The target was a tail assembly chaperone from a tailed bacteriophage (Caudoviricetes), or possibly one domain of it. The binding site was a largely hydrophobic helical surface bordered by glycine-containing loops, and the binder was a nanobody.

Target sequence: MKNLVGKRVEKSVDFVGDQVVIRKLSVSEVMEVQKLVAEHGGVKEGDDPSNPMALVRGVIRLGVNGADELTDEDFDTFPIDELNTLVSAVLAFSGIGEEAAKEAEGN

Starting nanobody: EVKLVESGGGLVQPGGSLRLSCAASGSNPPFLLMGWYRQTPGKQRDLVADIFLGYIPQYGDSVKGRFTISRDNTKNTVYLQMNSLKPEDTAVYYCYGVQGKDSAYWGQGTQVTVSS

Every structure and binding outcome here came from prediction, not measurement. Residues are numbered sequentially along each chain, without an antibody scheme. Mutations always belong to the binder, and each variant was compared with the reference, the best design up to that point.

Relative to the starting reference, G100P in CDR3 was predicted to bind about the same. The glycine had only grazed target P52, whereas proline lay against target M53 and I80. The pose shifted and binder P29 also settled against I80, but these contacts brought no clear benefit, and the reference stayed.

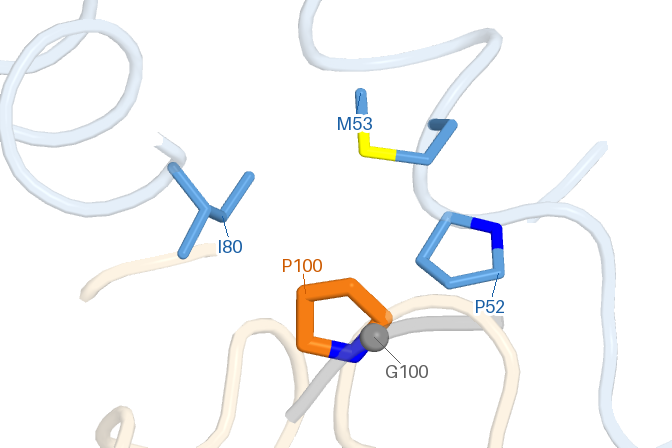
G100P near target P52, M53 and I80, with the old side chain gray, the new one orange and target residues blue. Only one of the repeated predictions is pictured each time, with dashes for its possible hydrogen bonds; the text follows the consensus of the predictions, so the two can differ.

Under P29L/F52W, predicted affinity dropped sharply. Binder P29 in CDR1 had scarcely reached target I80, while F52 in CDR2 had rested on target V37, L55 and V87. The variant had no reliable pose. Tryptophan may have been too bulky for that patch, although losing the proline could also have disturbed CDR1.

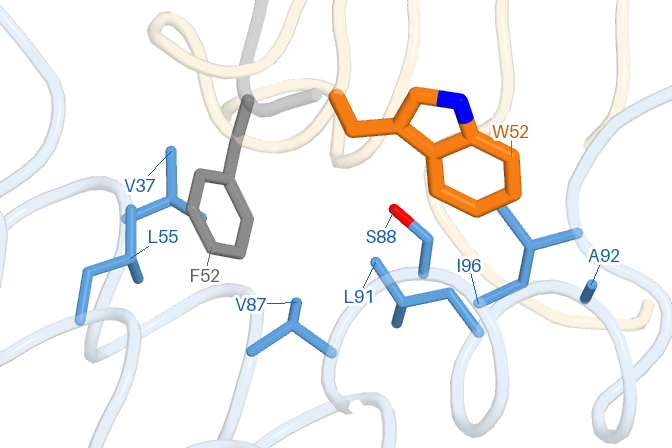
F52W with target V37, L55, V87 and L91.

With L32V/V98A, the target was expected to be held more tightly. Valine in CDR1 kept the leucine's contacts with target P52 and V56 but no longer touched N84, and alanine in CDR3 largely withdrew from target P52. Meanwhile binder P29, L33 and F52 gained contacts with target I80, P52 and V59, respectively. Smaller side chains may have let their neighbours settle closer. The pair became part of the reference.

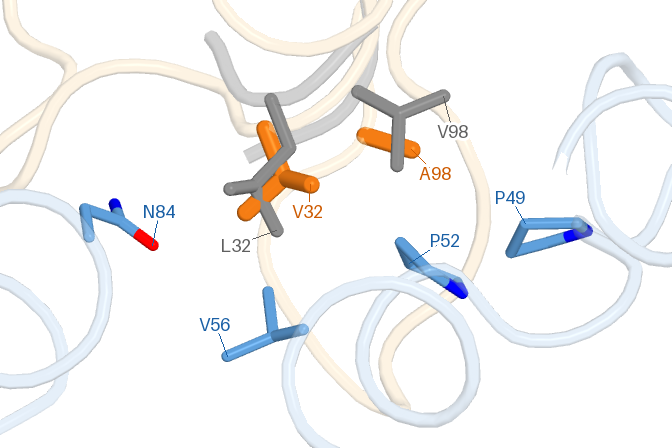
L32V/V98A with target P49, P52, V56 and N84.

When the binder was modified by Q58V/A98V, its computed affinity fell. Position 58 in CDR2 still touched target V37, and the restored valine at 98 again met target P52. New contacts formed with target G42 and P49, but binder Y37 and Y96 lost their hydrogen bonds to the backbone of target V43 and G42. Those bonds were plausibly worth more than the added packing, and the pair was dropped.

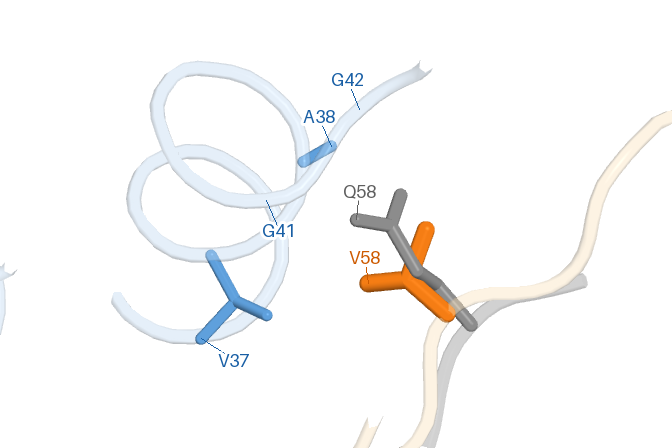
Q58V with target V37, A38, G41 and G42.

F52Y/I56Q in CDR2 was expected to lower affinity greatly. Binder F52 had been surrounded by target V37, L55, V56, V59 and V87, and binder I56 by target V33, V37 and L91. No dependable pose emerged. Both mutations introduced polar groups where hydrocarbon had met hydrocarbon, so either might have carried the cost of burying a group without a hydrogen-bond partner.

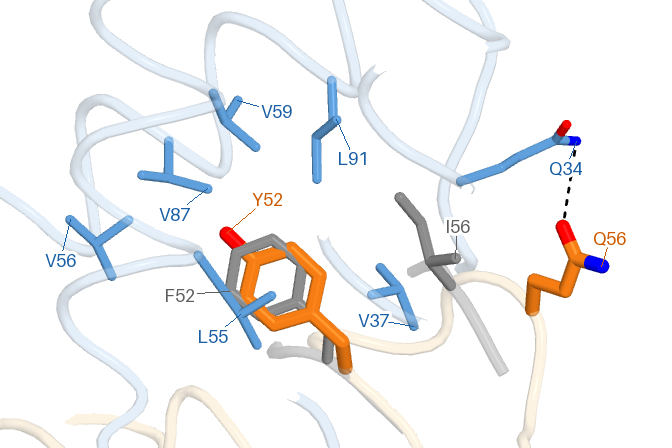
F52Y/I56Q with target Q34, V37, L55, V56, V59, V87 and L91.

According to the prediction, L53V/I56L made the binder worse at holding the target. Binder L53 had lain on target N84 and V87, but the shorter valine only brushed V87, S88 and L91. Leucine at 56 kept target V33 and V37 while trading L91 for I96. Both positions stayed hydrophobic, which suggested that reach or shape mattered too, and the reference was unchanged.

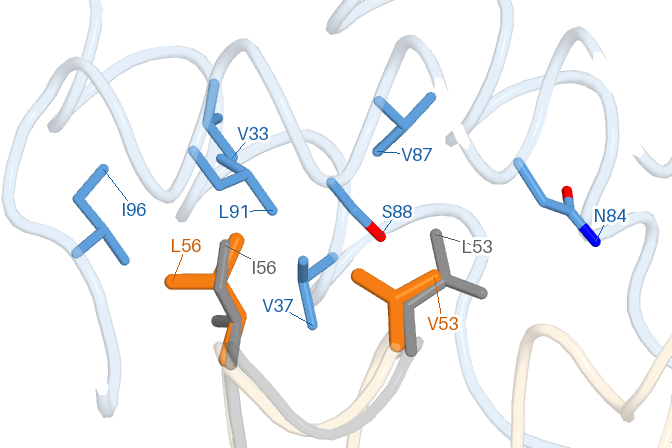
L53V/I56L with target V33, V37, N84, V87, S88, L91 and I96.

Compared with the reference, V32L was predicted to bind worse. Leucine kept target P52 and V56 and regained N84, while binder L53 lost its own contact with N84, perhaps because the two competed for space. This reversion isolated position 32: with A98 in place, valine was preferred, so it stayed.

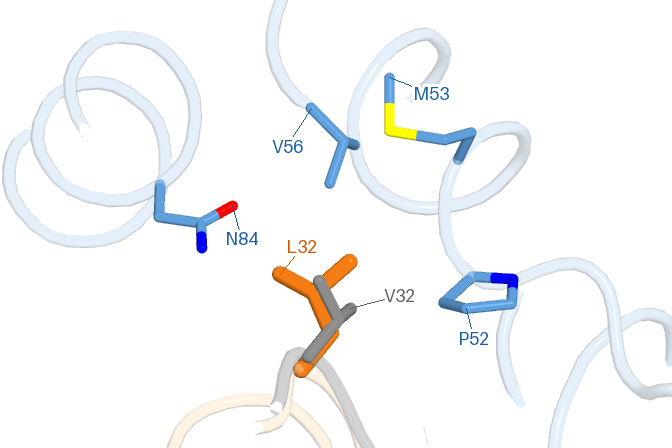
V32L with target P52, M53, V56 and N84.

Under L33F/F52A, modelled affinity moved downward. Binder L33 in CDR1 had sat against target G41, P52 and L55, and it shared L55 with binder F52. The variant could not be placed with confidence. Enlarging one side chain apparently did not make up for shrinking the other, though their separate effects could not be read.

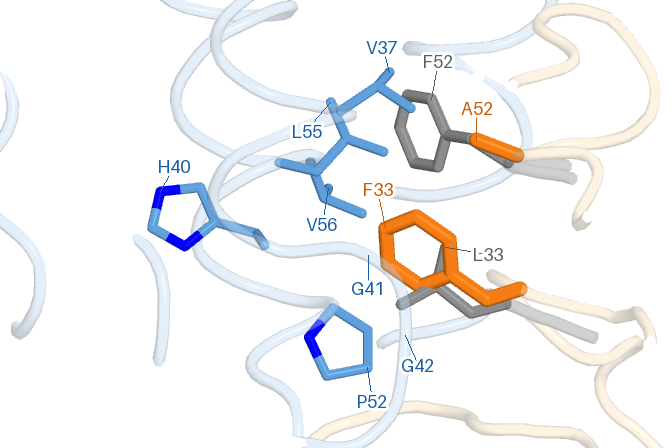
L33F/F52A with target V37, H40, G41, P52, L55 and V56.

With L33A alone, the predicted hold on the target was far weaker. No trustworthy pose remained. A methyl group could hardly span target G41, P52 and L55 as leucine had, so binder L33 appeared to be an important filler between the target's loop and helix.

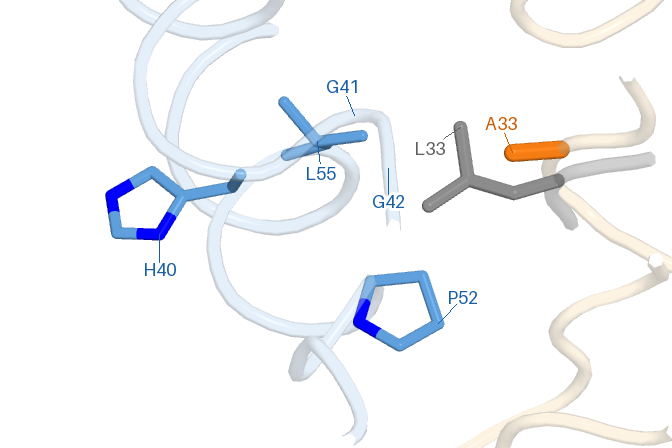
L33A with target H40, G41, G42, P52 and L55.

On introducing F52S, computed affinity fell steeply. Again there was no reliable pose to inspect. Serine is small and polar, and it probably left the hydrophobic patch around target V37, L55 and V87 unfilled. As a single mutation, it showed how heavily the modelled interface depended on binder position 52.

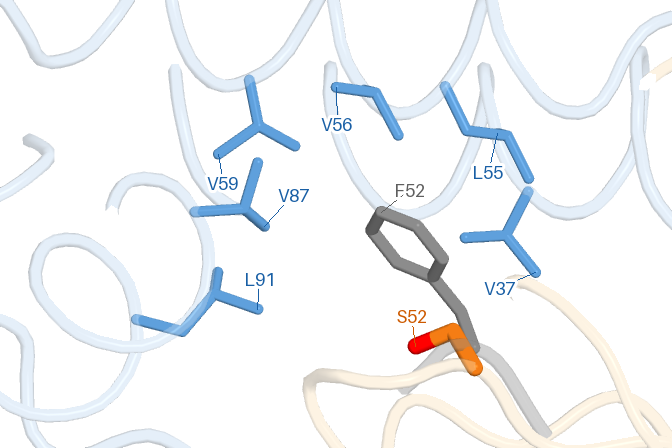
F52S laid onto the earlier design's pose, with target V37, L55, V56, V59, V87 and L91.

V32L/L33Y was expected to reduce affinity severely. The old side chains had together covered target G41, P52, L55 and V56, and their replacements gave no convincing pose. V32L alone had caused a smaller loss, which implicated the tyrosine, by itself or combined with the leucine. An aromatic ring may not have fitted so close to the target's loop.

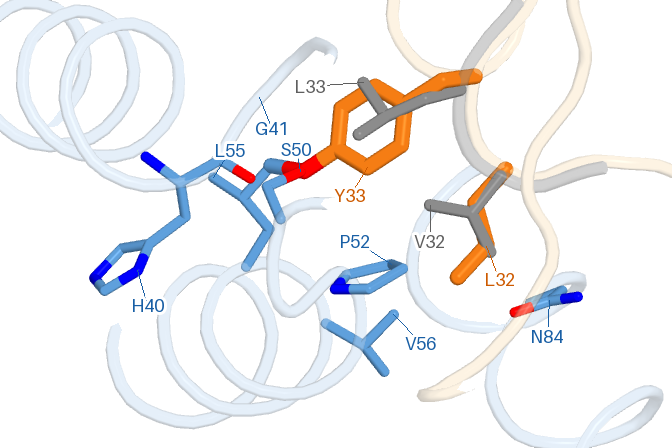
V32L/L33Y with target H40, G41, P52, L55, V56 and N84.

The prediction was that V32T made the binder better at holding the target. Threonine has nearly the shape of valine, with a hydroxyl in place of one methyl. It kept target P52, gave up V56 and formed a hydrogen bond to target N84. The backbone of binder P30 also bonded to N84, and binder I56 reached target I96, although binder F52 lost target V56. Giving the asparagine polar partners likely explained the gain, and T32 entered the reference.

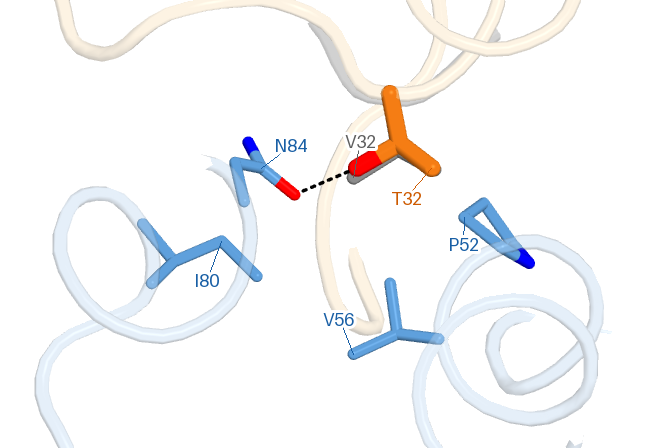
V32T with target P52, V56, I80 and N84.

Relative to this new reference, F52M was expected to bind worse. Methionine kept target V37, L55 and V59 but lost the ring's contacts with V87 and L91. Binder Q58 gained a hydrogen bond to the backbone of target V37, which evidently did not compensate. The flexible side chain seemed to cover too little of the patch, and it was not kept.

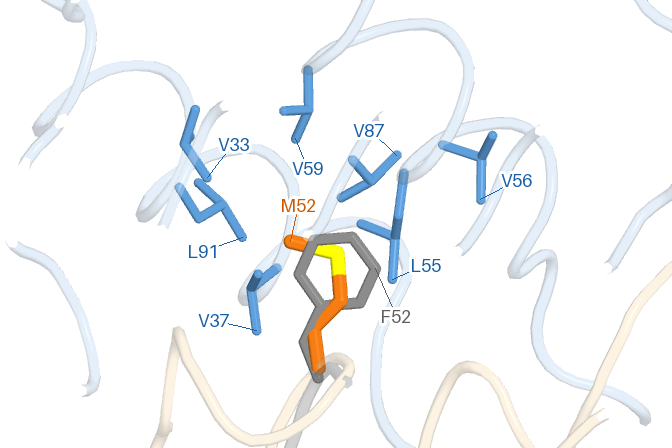
F52M with target V33, V37, L55, V56, V59, V87 and L91.

Under Y55G/K101T, predicted affinity declined. Binder Y55 in CDR2 had covered target S88, L91 and A92, whereas glycine barely reached G97. In CDR3, K101 had formed a salt bridge with target D76, whereas threonine merely skimmed target M53. Binder F52 also lost target L91. Either the missing ring or the missing charge could have been responsible, and both original residues stayed.

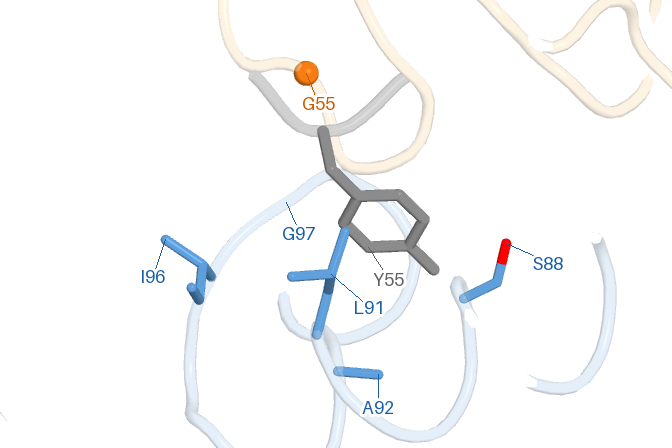
Y55G with target S88, L91, A92, I96 and G97.

With F52L/L53R, the target was predicted to be gripped more tightly. Leucine at 52 retained target V37, L55 and L91 while releasing V59 and V87. Arginine at 53 still lay along target N84 and V87, and added hydrogen bonds to S88 and the backbone of N84. Its long hydrocarbon stem and polar tip seemed well suited to this mixed surface. Elsewhere, binder Y37 met target G42, binder I56 met target Q34, and binder Q58 bonded to the backbone of target V37. Neither mutation was tested alone, so the credit belonged to the pair, which was carried forward.

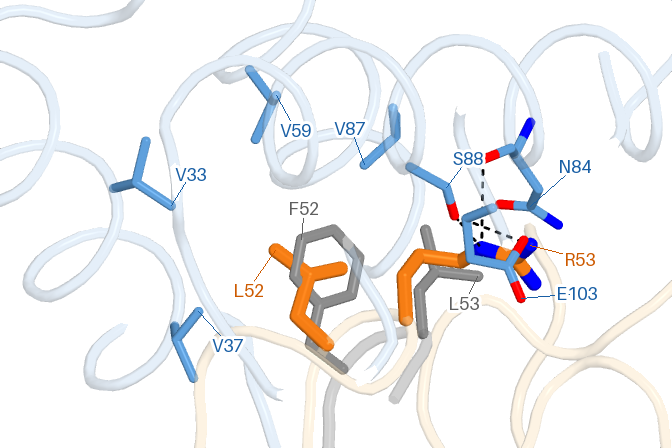
F52L/L53R with target V33, V37, V59, N84, V87 and S88.

When Y55K/Y96E was introduced, modelled affinity fell drastically. Binder Y55 had spread across target S88, L91, A92, I96 and G97. Binder Y96 in CDR3 had rested on target G42 and V43, with a hydrogen bond to the G42 backbone. No credible pose was found, plausibly because charged side chains replaced aromatic rings on two uncharged surfaces. The reference stood.

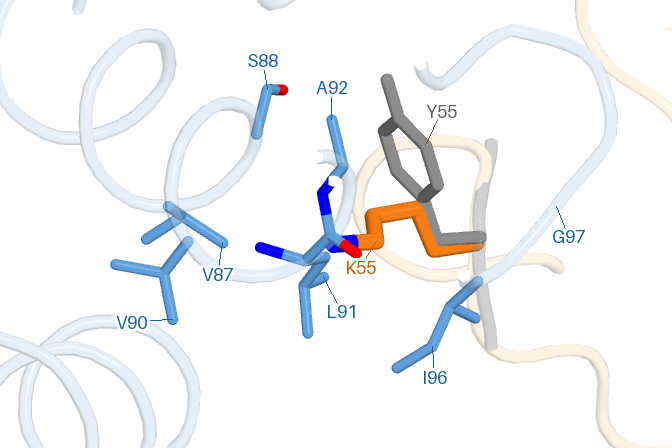
Y55K laid onto the earlier design's pose, with target V87, S88, L91, A92, I96 and G97.

The best design overall carried L32T/F52L/L53R/V98A. It was predicted to bind far better than the starting nanobody, with moderate confidence in its modelled interface.

Final nanobody: EVKLVESGGGLVQPGGSLRLSCAASGSNPPFTLMGWYRQTPGKQRDLVADILRGYIPQYGDSVKGRFTISRDNTKNTVYLQMNSLKPEDTAVYYCYGAQGKDSAYWGQGTQVTVSS

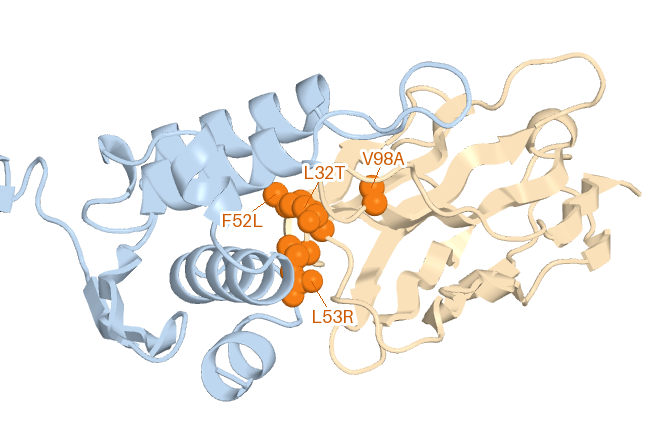
The whole final complex, with the target pale blue, the binder pale orange and side chains that differ from the start as orange spheres.

The predictions favored a well-fitted hydrophobic centre: leucine at binder 33 against target G41 and L55, leucine (alongside R53) or phenylalanine at binder 52 against target V37, L55 and L91, and isoleucine at binder 56 against target V33 and V37. Beside it, they favored side chains that could both pack and hydrogen-bond, with threonine at binder 32 and arginine at 53 engaging target N84 and, for the arginine, S88.

The favored designs also kept binder Y55 over target L91 and A92, binder Y37 and Y96 bonded to the backbone of the target's G42–V43 loop, binder K101 paired with target D76, and a small alanine at binder 98, though none of these was tested alone. The clearest things to avoid were alanine at binder 33, serine or methionine at 52, and leucine at 32. Paired mutations also argued, less directly, against aromatics at 33, larger rings at 52, a polar side chain at 56, and charges in place of the tyrosines at 55 and 96.